# Nanobody mutants against a DUF86 domain-containing protein

The target was a DUF86 domain-containing protein from Eubacteriales.

Target sequence: MILNIDYDKVRNKLLFIQENLKKLEELRNFTKEEFLNDFRNVDSAKYLLQTSIEAMLDIANHIIARNRWGKVESNRDSFEILHQNRIIDKNDIETYFLMAKFRNRIVHMYIEVDNETIYNVLQNNLKDIKRFVDTISMNI

Starting nanobody, numbered sequentially rather than by an antibody scheme: QLQLVESGGGLVQAGGSLRLSCTASGSTLYMGWFRQGPGKEREFVAYIFILTGSTYYADSVKGRFTISRDNAKNTLYLQMNSLKSEDTAVYYCAAKSFDEGRIDVWGKGTRVTVSS

Every structure here was modelled, and every binding outcome is a prediction from those models, not a measurement.

## K96H

Mutant K96H was predicted to lower affinity relative to the starting design, the initial reference. Binder K96 had donated a hydrogen bond to the backbone of target I140, in a loop. With histidine, the complex could not be modelled reliably. The shorter, stiffer side chain may have been unable to reach that backbone.

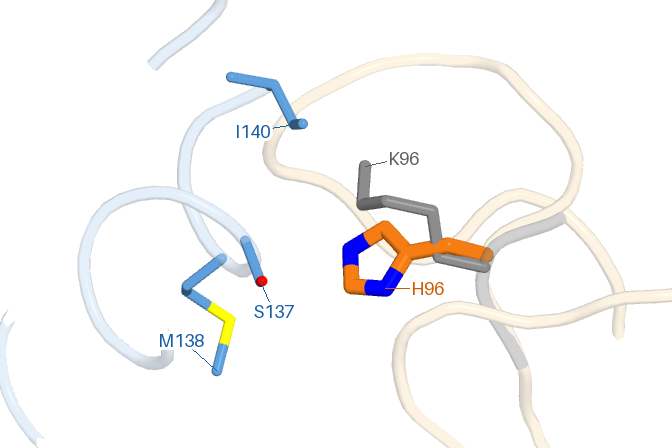
K96H laid onto the reference pose, with the old side chain in gray, the new one in orange, and target S137, M138 and I140 in blue. Here and below, any dashes link polar atoms that lie close in one sampled model; the text goes by what most predictions agree on, which may be fewer bonds.

## T52G

Predicted binding by the T52G mutant trailed that of the reference. Binder T52 had rested against K130, V133 and D134 on a target helix and hydrogen-bonded to D134. The mutant's placement was uncertain, but glycine has neither the methyl nor the hydroxyl of threonine, so it probably gave up both packing and polar contact.

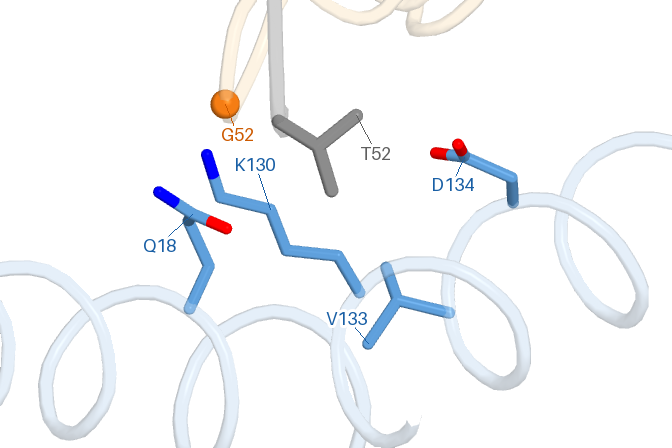
T52G laid onto the reference pose, with target Q18, K130, V133 and D134.

## F98V

The F98V mutant probably bound the target less well, according to the prediction. Binder F98 had lain against target R11 and L15, both helical, and made a backbone hydrogen bond to target Y7. No dependable model emerged for valine, which is short and branches close to the backbone and may have filled this space poorly.

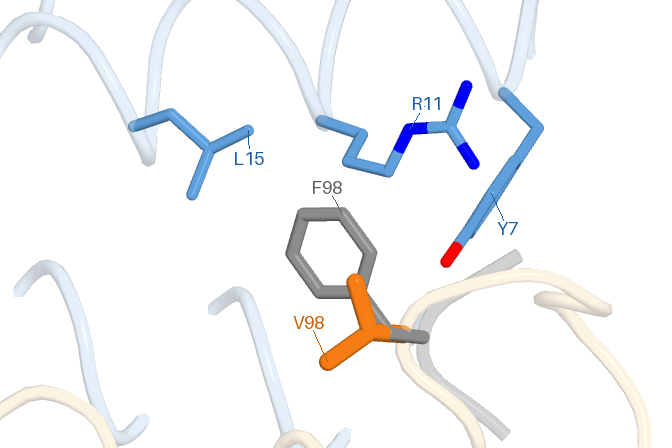
F98V beside target Y7, R11 and L15.

## K96G

Mutation K96G was computed to be affinity-lowering. It removed the side chain that had hydrogen-bonded to the backbone of target I140, and left the binding mode unresolved. The losses with both histidine and glycine suggested that lysine's reach and terminal amine mattered here.

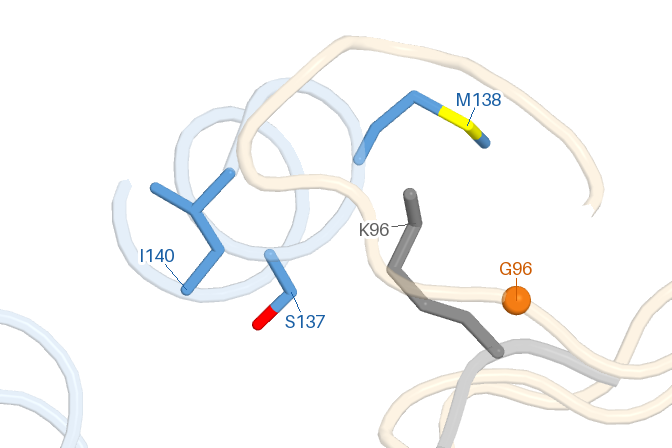
K96G superimposed on the reference pose, near target S137, M138 and I140.

## G101R

Modelled binding by the G101R mutant surpassed that of the reference. Binder G101 had only grazed target Y7 and I140. Arginine hydrogen-bonded to the backbone of target L3 and lay along target I5 and Y7. Its length apparently let it engage the target's N-terminal loop, which glycine could not reach. G101R was carried forward into the reference.

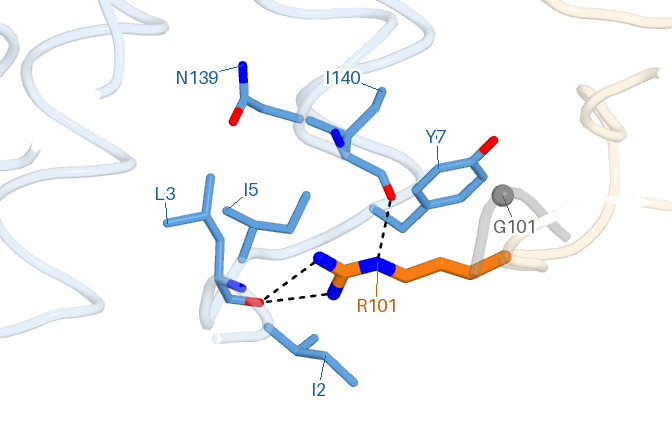
G101R among target I2, L3, I5, Y7, N139 and I140.

## R101L

The R101L mutant was expected to bind far worse than the new reference. Leucine is hydrophobic, like target I5 and Y7, but its side chain cannot replace arginine's hydrogen bond to the target L3 backbone. Without a trustworthy model of the mutant, it was unclear whether that bond or a poor fit was responsible.

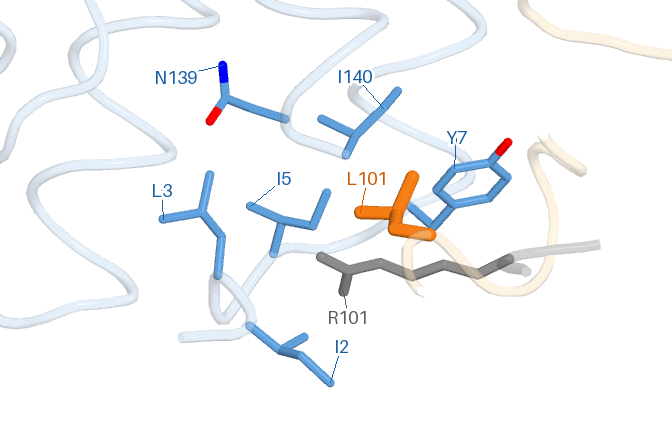
R101L laid onto the reference pose, with target I2, L3, I5, Y7, N139 and I140.

## S97T

Mutation S97T was predicted to lower affinity sharply. Binder S97 had made a backbone hydrogen bond to target Y7, and the mutant could not be placed with confidence. Threonine could in principle keep that bond, so the contacts did not explain the loss. Its extra methyl may have disturbed the binder loop.

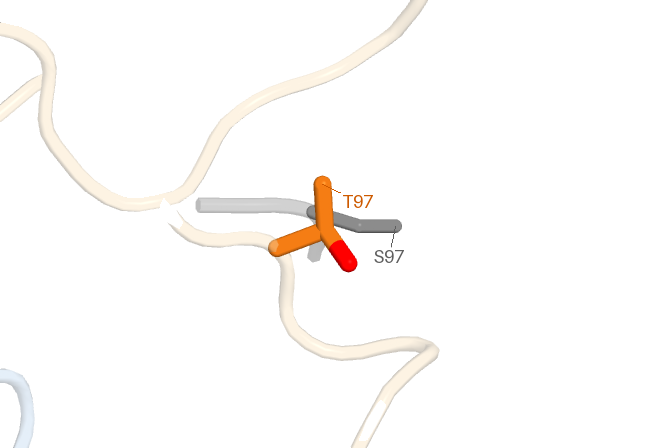
S97T, with no target residue near enough to draw.

## L29D

Computed binding by the L29D mutant fell far behind that of the reference. Binder L29 had made a hydrophobic contact with target I140. The mutant gave no reliable structure, but a carboxylate next to isoleucine would likely shed water without gaining a polar partner.

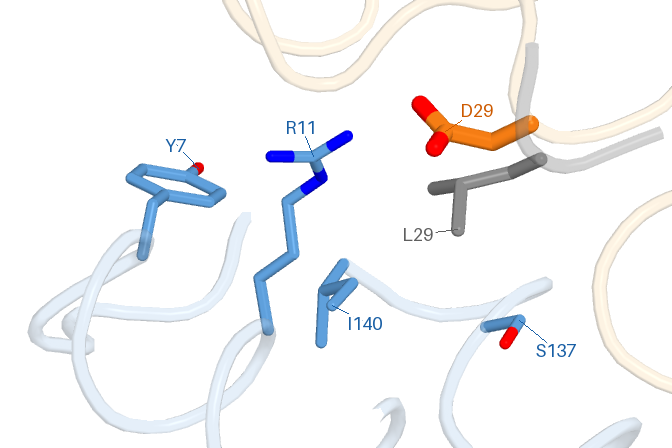
L29D with target Y7, R11, S137 and I140.

## L51S

By prediction, the L51S mutant probably bound much worse. Binder L51 had nestled among the helical target residues L14, Q18 and V133. The arrangement with serine remained uncertain. A small polar side chain presumably left this largely hydrophobic patch unfilled.

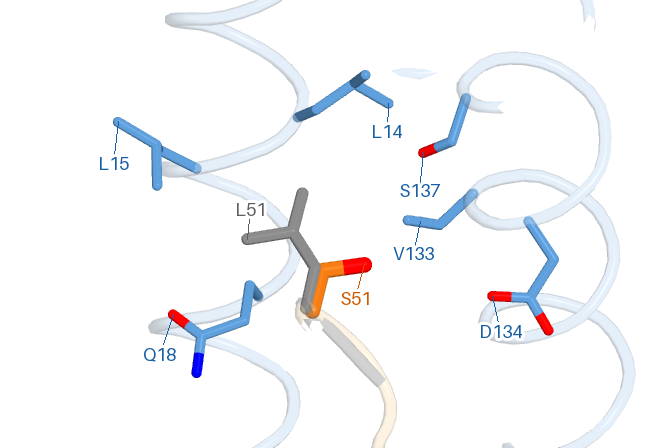
L51S superimposed on the reference pose, with target L14, L15, Q18, V133, D134 and S137.

## D99F

Mutation D99F was computed to be strongly affinity-lowering. Binder D99 had a backbone hydrogen bond to target R11 in the reference, and had formed a salt bridge with it in the starting design. Phenylalanine yielded no convincing complex. Replacing a negative charge with a bulky ring may have cost a useful attraction to that arginine.

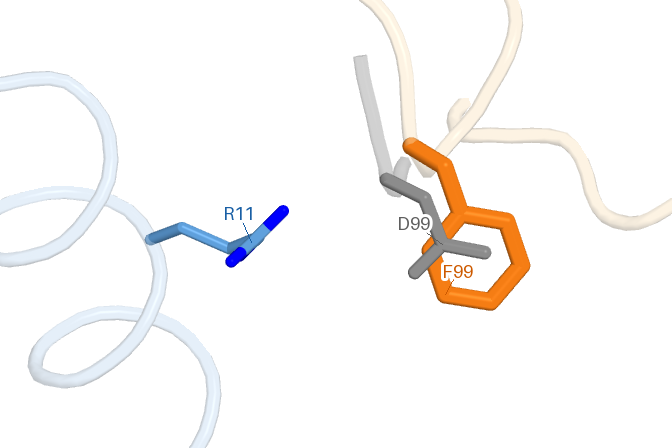
D99F next to target R11.

## F98L

Predicted binding by the F98L mutant exceeded that of the reference. Binder F98 had made backbone hydrogen bonds to target Y7 and R11 and leaned on target R11 and L15. Leucine kept only the Y7 bond and the R11 packing, so the contacts did not account for the gain. It may have fitted more easily than phenylalanine while reaching farther than valine. F98L joined G101R in the reference.

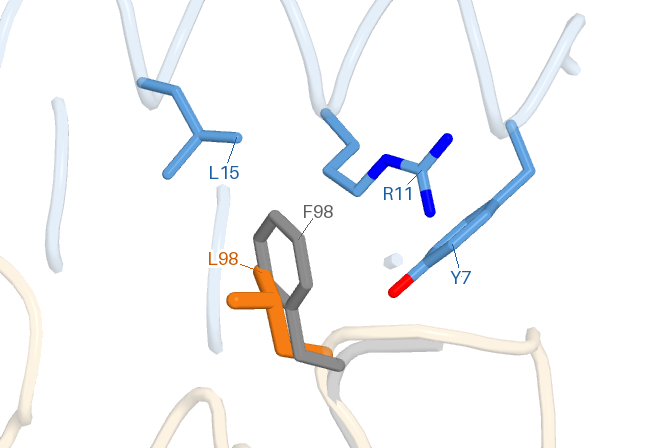
F98L beside target Y7, R11 and L15.

## Y30L

The Y30L mutant probably bound better, as modelled. Binder Y30 had touched target S137 and M138, whereas leucine contacted only M138. A compact aliphatic side chain may have suited the methionine better than a large ring bearing a hydroxyl, though no new contact showed this. The reference now carried Y30L, F98L and G101R.

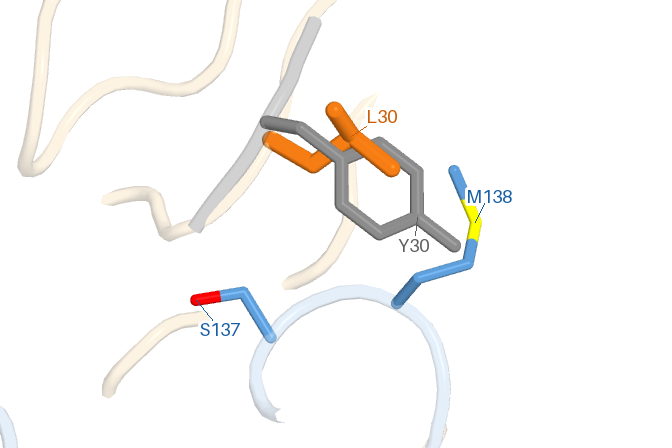
Y30L with target S137 and M138.

## S54D

Mutation S54D was predicted to reduce affinity greatly. The hydroxyl of binder S54 had hydrogen-bonded to target D134. No well-defined complex was obtained with aspartate, which would exchange a hydrogen-bond donor for a negative charge and probably repel the target carboxylate.

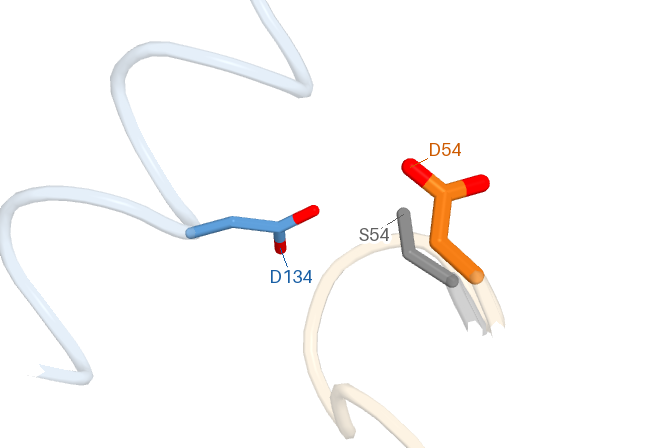
S54D laid onto the reference pose, next to target D134.

## L98R

Modelled binding by the L98R mutant lagged far behind that of the reference. Like leucine, arginine kept the backbone hydrogen bond to target Y7 and the packing against target R11. Elsewhere, binder L51 gained contact with target L15, while binder K96 lost its bond to the target I140 backbone. That loss, or the positive charge placed beside R11, could have caused the drop.

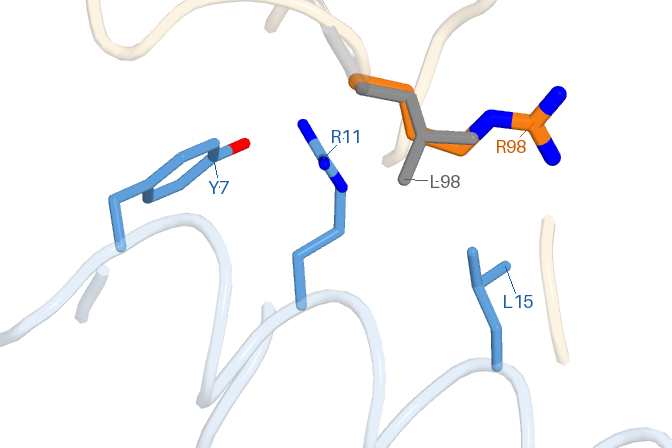
L98R beside target Y7, R11 and L15.

## R101P

The R101P mutant was expected to bind about as well as the reference. Binder R101 had hydrogen-bonded to the target L3 backbone and contacted target I5, Y7 and I140. Proline touched only Y7, but binder L98 gained a backbone hydrogen bond to target R11. Proline's rigid ring may have compensated by holding the binder loop in a suitable shape. The reference kept R101.

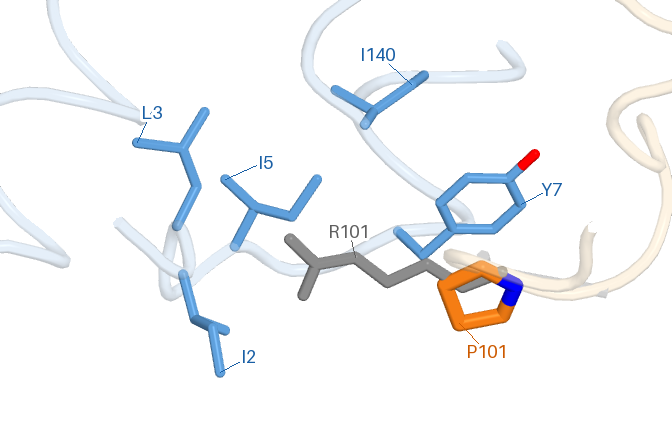
R101P among target I2, L3, I5, Y7 and I140.

## F49H

Mutation F49H was computed to weaken affinity severely. Binder F49 had covered D134, S137 and M138 along a target helix. The mutant's orientation on the target could not be settled. Histidine's smaller, more polar ring was probably a poor substitute on this surface, especially against methionine.

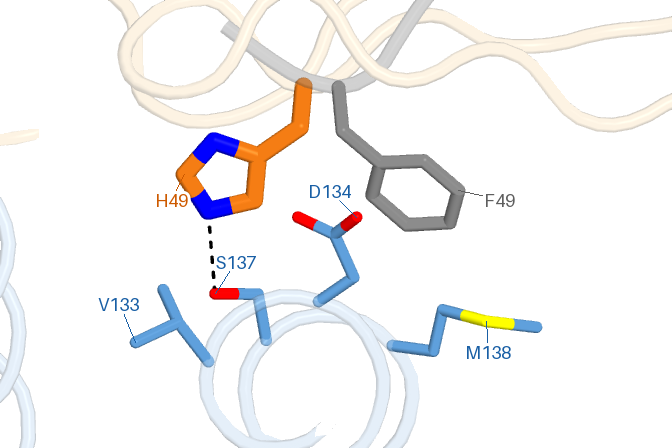
F49H with target V133, D134, S137 and M138.

## R101T

Predicted binding by the R101T mutant fell far short of that of the reference. Threonine retained contact with target Y7 but lost arginine's bond to target L3 and its packing against target I5 and I140. Binder D99 also lost its backbone hydrogen bond to target R11. Proline had kept the same lone contact without a penalty, so the difference may have lain in how each residue shaped the neighbouring binder backbone.

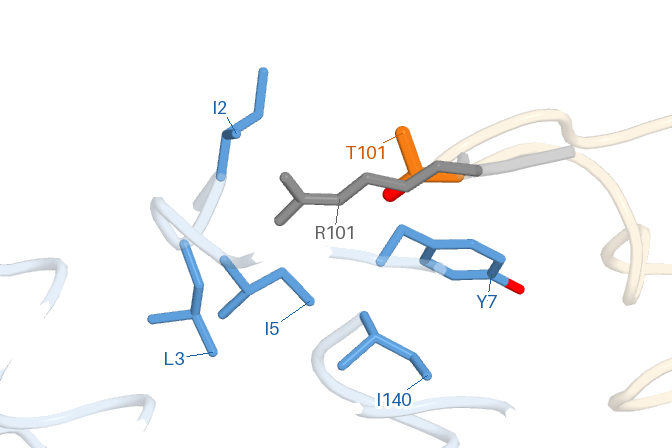
R101T among target I2, L3, I5, Y7 and I140.

## Y30L, F98L and G101R together

The best design carried these three mutations. It was predicted to bind far better than the starting nanobody, and its interface was modelled with confidence.

Final sequence: QLQLVESGGGLVQAGGSLRLSCTASGSTLLMGWFRQGPGKEREFVAYIFILTGSTYYADSVKGRFTISRDNAKNTLYLQMNSLKSEDTAVYYCAAKSLDERRIDVWGKGTRVTVSS

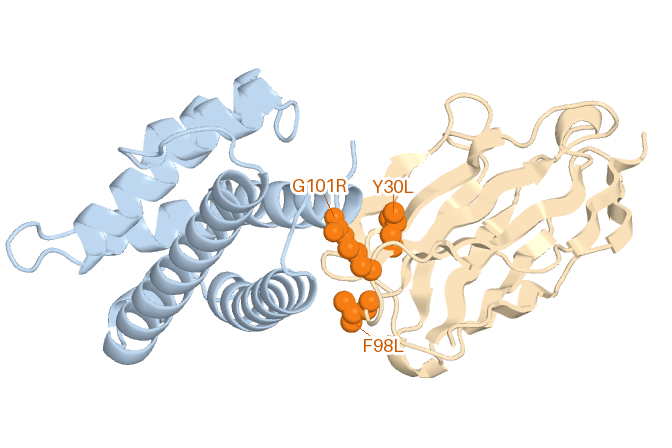
The whole final complex, with the target in pale blue, the binder in pale orange, and the side chains changed by Y30L, F98L and G101R as orange spheres.

## What the predictions favored

On the target helices, the predictions favored hydrophobic binder side chains of the right size: L51 against target L14, Q18 and V133, and F49 across target D134, S137 and M138. Binder Y47 and L30 also met M138, with leucine preferred to tyrosine at 30, and binder L29 covered target S137 and the loop residue I140. Polar or charged replacements at 29, 49 and 51 all brought large predicted losses.

The polar contacts called for hydrogen-bond donors. Small hydroxyl side chains at binder 52 and 54 suited target D134, and lysine at binder 96 reached the target I140 backbone. The predictions disfavored glycine at 52, an acid at 54, and histidine or glycine at 96.

The binder loop facing target Y7 and R11 bonded largely through backbone, yet its side chains mattered. The models favored serine over threonine at 97 and aspartate over phenylalanine at 99. At 98 they preferred leucine to phenylalanine and disfavored valine and arginine. At 101, arginine reached the target's N-terminal loop and proline did about as well, possibly through rigidity, while glycine, leucine and threonine were the residues to avoid.